Q: The target is a WGR domain-containing protein from Asticcacaulis: MLTSPPLFTGEVDASLAKQTEGARMWYRVMLKGENFVMKLSGKQTVHGFYTTRYVEATSEDDAEMKAVELIREDNYLRERVRNPKSDPPMIYLEEIEVLSSHSGEAGSGYSFYSDDD

The starting binder is a nanobody: QVQLVESGGGLVQAGGSLRLSCAASGRTSSIKSYGWFRQAPGKEREFVAAIYGRGGKTYYADSVKGRFTISRDNAKNTVYLQMNSLKPEDTAVYYCAANDYLKFWIGSEGDYAYWGQGTQVTVSS

Predicted structure:
Amino acid sequence: MLTSPPLFTGEVDASLAKQTEGARMWYRVMLKGENFVMKLSGKQTVHGFYTTRYVEATSEDDAEMKAVELIREDNYLRERVRNPKSDPPMIYLEEIEVLSSHSGEAGSGYSFYSDDD
Amino acid sequence: QVQLVESGGGLVQAGGSLRLSCAASGRTSSIKSYGWFRQAPGKEREFVAAIYGRGGKTYYADSVKGRFTISRDNAKNTVYLQMNSLKPEDTAVYYCAANDYLKFWIGSEGDYAYWGQGTQVTVSS
């Protein structure tokens, strides 16, 4: 049975929060891709995207890293990205949230957009 | 912004070891990744190693895998390249590089926004 710590343990709670910085937790990580030159449906144009991944990690830095690795390993993108070496596609952390529970998959898919056109 | 200063280069005999350091200053809390590159005379600058995140996922060029180790000390804002079993082919100017965002690729010069001035490593036979 889980119980919330009482308010009177706030000092201990702050100490425990620092100790749990290395604890394994679920994170929702929303990433933004920019400057992805992609050949889609026979056309090669510049795209951005938003994507959300759910990862189990020991910190926000660890979670961001794991989410980005899922994107890097995604064969859909690897097969379609056409950027020259001098003009690489970029990934930014847009949102990150520690979750109290997670019952879904790790996430997949992308919400693509192109610069006006 | 971010400034990078390499140190630890020098002359070493083949089979020897060197440890390079790269001290970062400025807005270092924003740094997401570090890389080491090298350039031999008459050649293009090539990727050596990269380290990403506080937990330190690492990547290596095939030519150095098993001999070189990249690591970081977050408290000192410093990244290291431990180079073992050095060969004359490792002779080059070594550059530290950094980025304050993550990229889809890791091993390209264009993947890094900040660069040091380099440190010379010479491996004699």

How does it sit?

A: All structures and binding effects here are computed, not measured. Numbering runs sequentially along each chain, without an antibody scheme.

The binder's CDR3 loop lies between a target helix and strand. Its Phe104 nestles among target residues including Phe36, Ile71, Leu77 and Ile91, while its Leu102 pairs backbones with that Ile91. Binder Lys32 and Lys57 form salt bridges with the helix's Glu64 and Glu69, respectively.

Q: Briefly: p.Lys32Thr in the starting design, and predicted binding?

A: Impairs it, and the design cannot be placed reliably. Threonine is short and neutral, so it presumably cannot replace this CDR1 lysine's salt bridge with target Glu64.

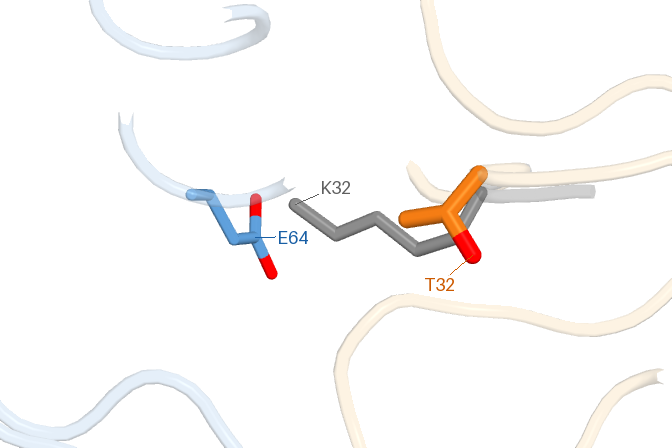
The p.Lys32Thr design overlaid on the earlier pose near target Glu64, with the old side chain gray, the new orange and the target blue. Each close-up shows one of several predicted models, with close polar atoms joined by dashes; the text counts only contacts that most of the models share.

Q: Does p.Tyr59Arg/p.Leu102Thr make the predicted association less stable?

A: Yes, and the pose becomes uncertain. Binder Tyr59 only grazes target Glu69 and Arg72, whereas Leu102 rests against target Glu64 and Val68. Arginine might repel Arg72, or threonine fit poorly; the effects cannot be separated.

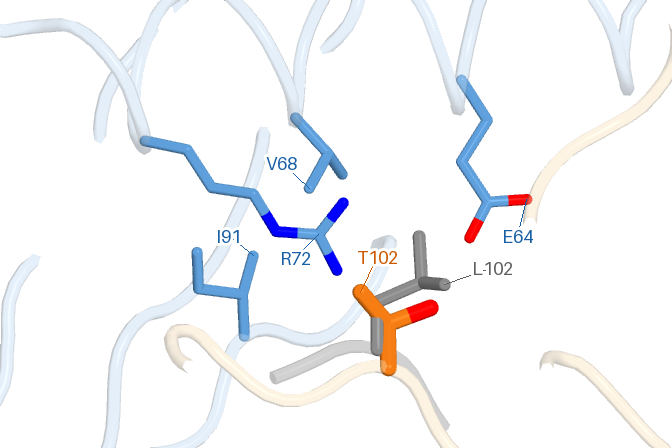
Binder p.Leu102Thr beside target Glu64, Val68 and Ile91.

Q: Does the p.Tyr101His/p.Phe104Asn design hold the target more tightly?

A: Seemingly not; its predicted grip loosens, with no dependable pose. Binder Tyr101 lies against target Met90 and Tyr92, and Phe104 fills a largely hydrophobic pocket. Smaller, more polar replacements plausibly sacrifice packing at either site.

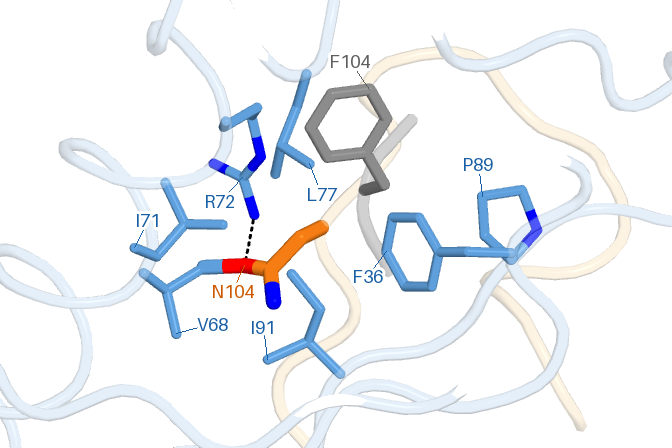
Binder p.Phe104Asn among target Phe36, Ile71, Leu77 and Ile91.

Q: If p.Phe104Leu/p.Gly110Ser were made, would it lose grip?

A: Yes, its grip is expected to loosen, and its placement is unclear. Leucine stays hydrophobic but may underfill the pocket. Serine also adds a side chain where binder Gly110 skims target Lys85 and Pro88, so neither edit is isolated.

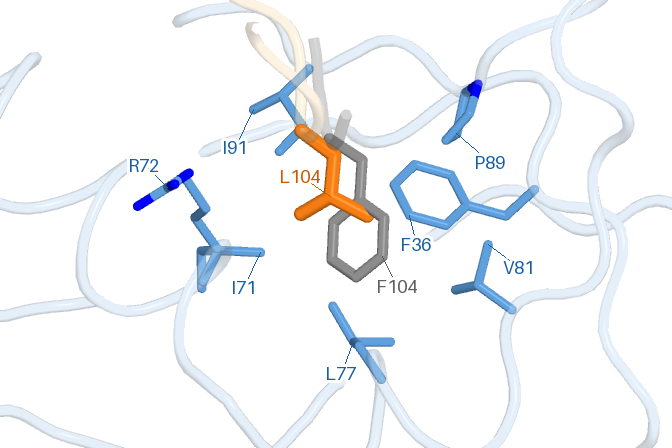
Binder p.Phe104Leu among target Phe36, Leu77 and Val81.

Q: Briefly: p.Leu102Phe and predicted binding?

A: Essentially no effect, so the starting design remains the current lead. The ring keeps leucine's contacts and adds target Met65, while the pose shifts and binder Trp105 reaches target Pro84. Extra bulk seems tolerated but unrewarded.

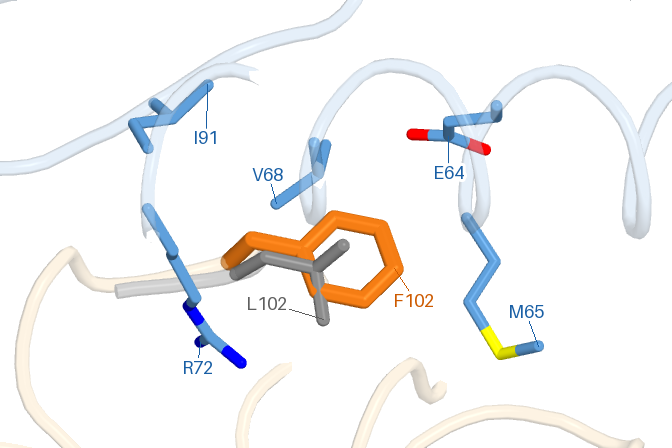
Binder p.Leu102Phe near target Glu64, Met65 and Val68, with the old binder overlaid on the new pose.

Q: Does p.Lys103Met make the modelled association less stable?

A: No, it becomes more stable, and this design is now the current lead. The backbone hydrogen bond to target Arg72 persists. As the pose shifts, binder residues 103 and 105 leave target Pro88, and binder Leu102 settles against target Ile91 and Tyr92. A long, uncharged side chain may seat the loop better beside the positive Arg72.

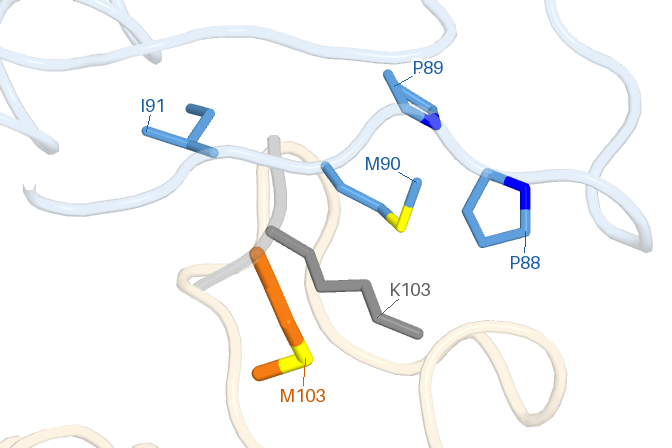
Binder p.Lys103Met near target Pro88, Pro89 and Met90.

Q: Does adding p.Tyr52Asp/p.Gly110Ser tighten the hold?

A: Seemingly yes, by a large predicted margin, and both edits enter the current lead. In CDR2, Asp52 trades tyrosine's packing and hydrogen bond with target Arg72 for a salt bridge, still touching target Met65. Binder Ser110 now rests against target Ser86 and Pro88. Either could outweigh the contacts that binder Lys57 and Leu102 lose with target Met65 and Tyr92, respectively.

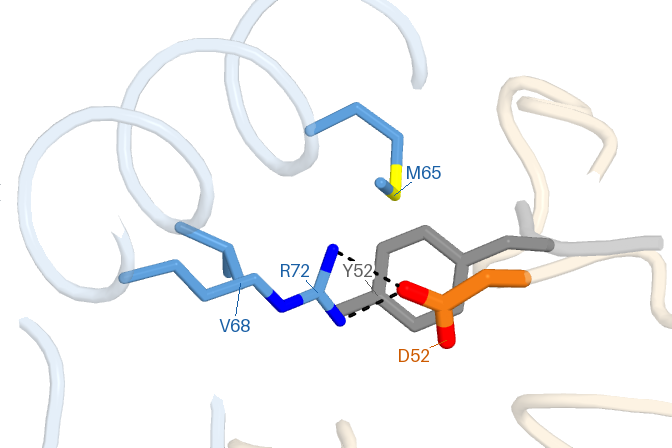
Binder p.Tyr52Asp beside target Met65, Val68 and Arg72.

Q: If p.Asp52Glu were made, would it lose grip?

A: Yes, the modelled grip loosens, so aspartate stays. The longer glutamate still touches target Met65 and pairs with Arg72; the contacts do not explain the decline.

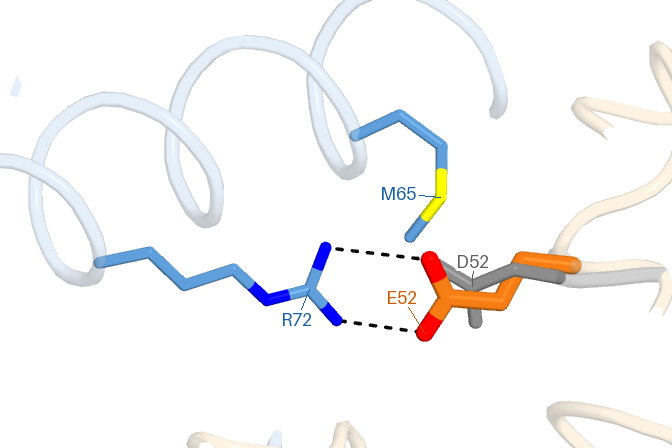
Binder p.Asp52Glu near target Met65 and Arg72, with the old binder overlaid on the new pose.

Q: Briefly: p.Tyr101Gln/p.Asp111Gly and predicted binding?

A: Impairs it. Glutamine still meets target Met90 and Tyr92, but without a flat ring, and glycine nearly lets go of target Pro88. Neighboring contacts reshuffle, with binder Ser110 leaving Pro88 as Trp105 and Ser108 reach it. Either edit could be responsible.

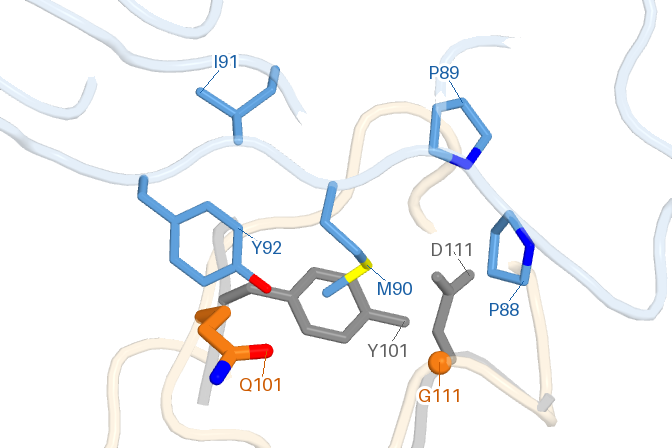
Binder p.Tyr101Gln/p.Asp111Gly near target Pro88, Met90 and Tyr92.

Q: Does p.Met103Ala make the computed association less stable?

A: Yes. The backbone bond to target Arg72 survives, and binder Phe104 gains one to target Pro89, but binder Leu102 stops packing against target Ile91. Methionine may therefore support the loop in a way that tiny alanine cannot.

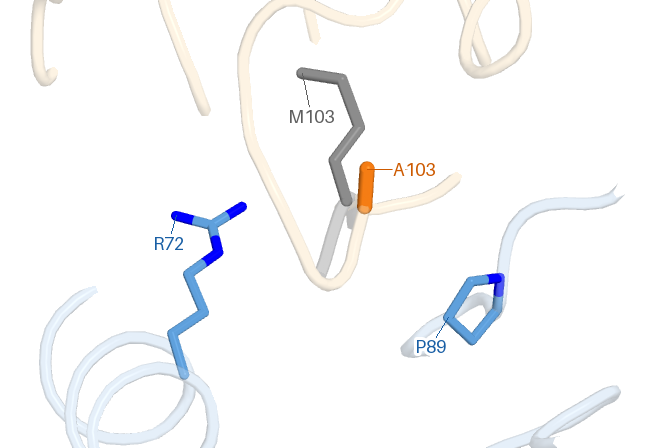
Binder p.Met103Ala near target Arg72 and Pro89.

Q: Does the p.Asp111Ser design hold on more tightly?

A: Seemingly not; its predicted grip loosens. Serine only brushes target Pro88, which aspartate rests against. Contacts gained elsewhere, including binder Trp105 with Pro88, apparently do not compensate.

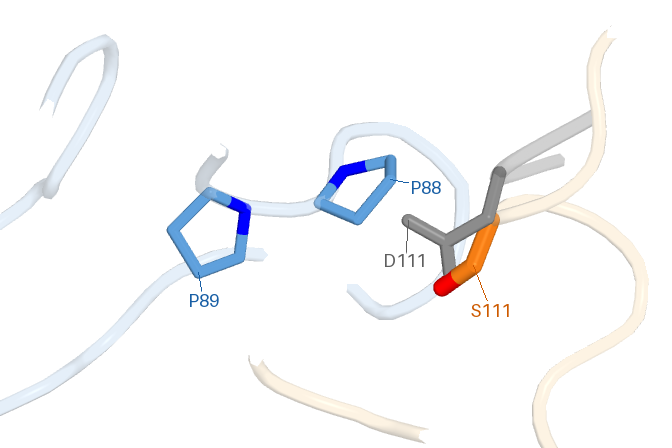
Binder p.Asp111Ser beside target Pro88 and Pro89.

Q: If p.Gly55Thr/p.Asp111Glu were made, would it lose grip?

A: Yes, the predicted loss is large. Threonine presses against target Asp61 and Asp62, which glycine hardly touches, while glutamate keeps the contact with target Pro88. Crowding or strain in CDR2 is plausible, but the glutamate could also contribute.

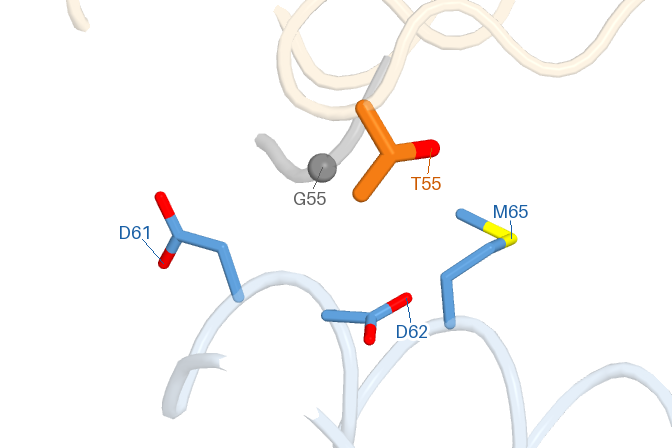
Binder p.Gly55Thr beside target Asp61, Asp62 and Met65.

Q: Briefly: p.Asp52Glu/p.Leu102Asn and predicted binding?

A: Improves it, and the current lead takes both edits. Binder Glu52 keeps aspartate's contacts. Asn102 retains packing on target Val68 and Ile91 and the backbone pairing, adding hydrogen bonds to target Glu64 and the Ile91 backbone. Since p.Asp52Glu alone fares worse, the gain points to asparagine, whose amide can satisfy polar groups that leucine merely covers.

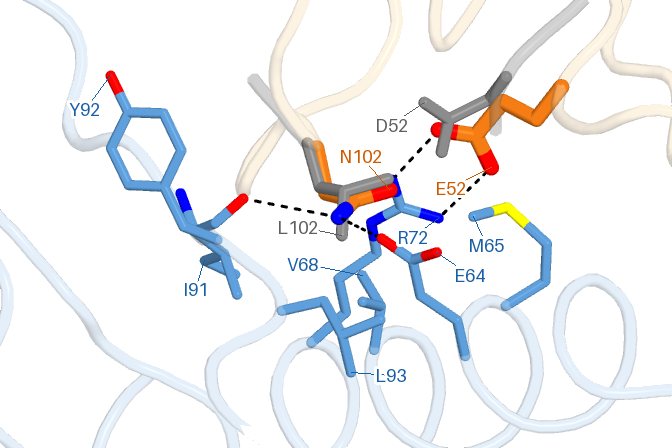
Binder p.Asp52Glu/p.Leu102Asn near target Glu64, Arg72 and Ile91.

Q: Does p.Glu52Tyr/p.Ser110Lys make the modelled association less stable?

A: Yes. Tyrosine touches target Met65 and Arg72 but forfeits the salt bridge, a plausible cost. Lysine keeps serine's contacts with target Ser86 and Pro88, though its charge near target Lys85 might also hurt.

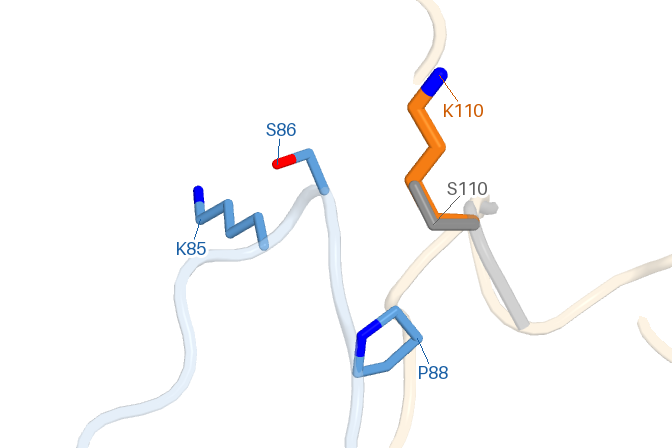
Binder p.Ser110Lys beside target Lys85, Ser86 and Pro88.

Q: Does the p.Tyr101Lys/p.Asp111Asn design hold on more tightly?

A: Seemingly not; its predicted grip loosens sharply. Lysine keeps target Met90 but loses Tyr92. Asparagine scarcely reaches target Pro88, and binder Ser110 slips off it too. These losses seem to outweigh scattered gains, such as binder Tyr59 meeting target Glu69.

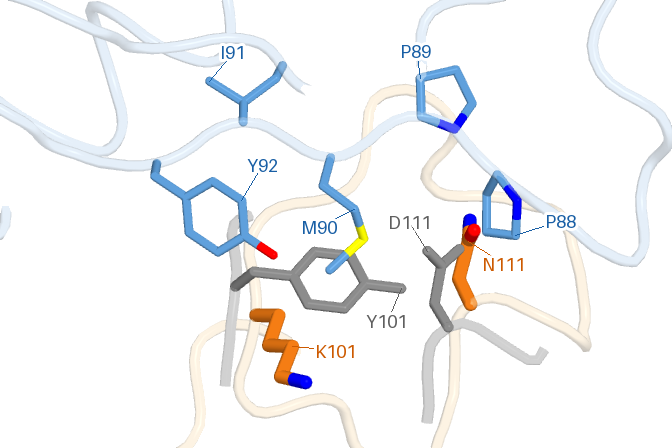
Binder p.Tyr101Lys/p.Asp111Asn near target Pro88, Met90 and Tyr92.

Q: If p.Gly53Ala/p.Arg54Asp were made, would it lose grip?

A: Yes, a large loss is predicted, and no trustworthy pose emerges. Binder Arg54 lies against target Asp61 and makes a backbone hydrogen bond to it. Aspartate could be repelled by this acidic patch, and alanine might crowd the spot where glycine skims target Asp61 and Met65.

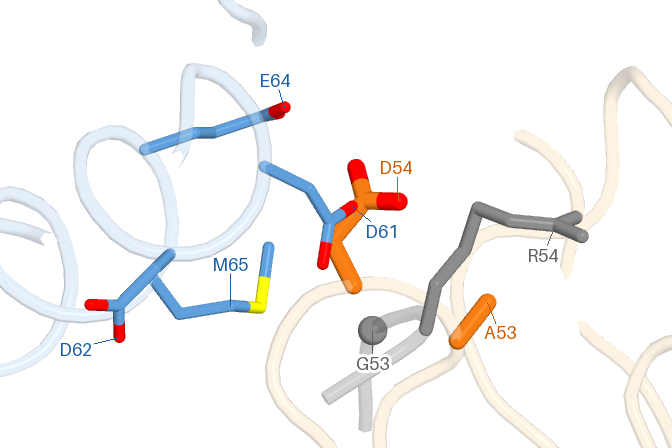
The p.Gly53Ala/p.Arg54Asp design overlaid on the earlier pose near target Asp61, Asp62, Glu64 and Met65.

Q: Briefly: p.Arg54Tyr/p.Met103Phe and predicted binding?

A: Greatly impairs it, leaving the pose unresolved. Tyrosine removes the positive charge beside target Asp61, and phenylalanine puts a rigid ring where flexible methionine's backbone bonds to target Arg72. Either might disrupt the fit.

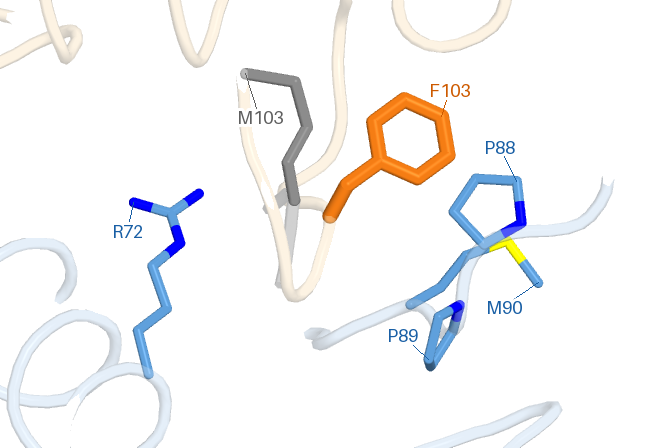
Binder p.Met103Phe near target Arg72, Pro88 and Met90.

Q: Does p.Gly53Ile make the computed association less stable?

A: Yes. Glycine lightly touches target Asp61 and Met65, whereas isoleucine finds no consistent partner. The pose shifts, and although binder Arg54 gains salt bridges with target Asp61 and Glu64, the branched side chain may distort CDR2.

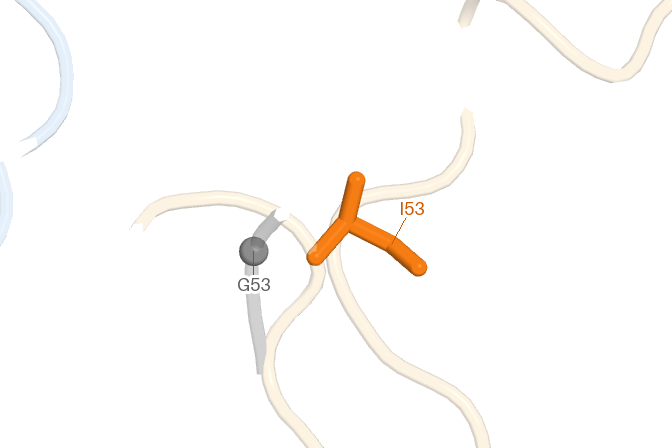
Binder p.Gly53Ile, with the old binder overlaid on the new pose and no target residue close enough to draw.

Q: Which design comes out best overall?

A: The one carrying p.Tyr52Glu/p.Leu102Asn/p.Lys103Met/p.Gly110Ser. It has a confidently modelled interface and is predicted to bind far better than the start.

Its sequence is: QVQLVESGGGLVQAGGSLRLSCAASGRTSSIKSYGWFRQAPGKEREFVAAIEGRGGKTYYADSVKGRFTISRDNAKNTVYLQMNSLKPEDTAVYYCAANDYNMFWIGSESDYAYWGQGTQVTVSS

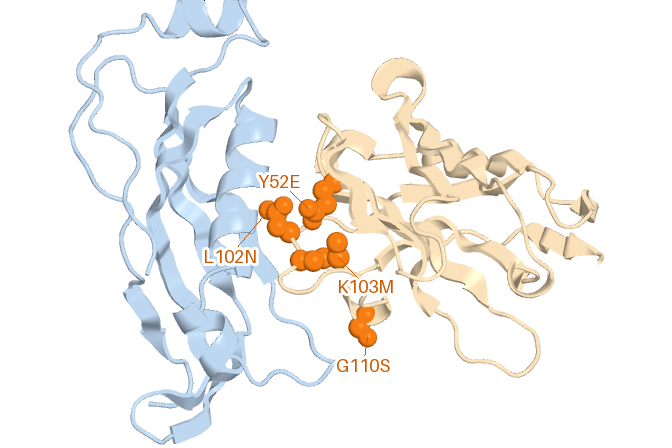
The whole final complex, target pale blue and binder pale orange, with side chains that differ from the start as orange spheres.

Q: What does this target want from a binder?

A: The predictions favor a CDR3 that combines hydrophobic packing with hydrogen bonds: Phe104 in the pocket, Tyr101 against target Met90 and Tyr92, Asn102 bonding to target Glu64 and Ile91, and long, neutral Met103. Binder Ser110 and Asp111 rest against target Pro88.

Along the target helix, they favor complementary charges: binder Lys32 for Glu64, Arg54 near Asp61, and an acidic residue at 52 for Arg72, with aspartate ahead of glutamate in the direct comparison.

They argue against shrinking binder residues 103, 104 or 111, losing the ring at 101 or those charges, and enlarging Gly53 or Gly55. The evidence for positions 54, 55, 101, 104 and 110, and for acidity at 52, comes only from paired edits and is less certain. Added contacts alone do not guarantee better predicted binding.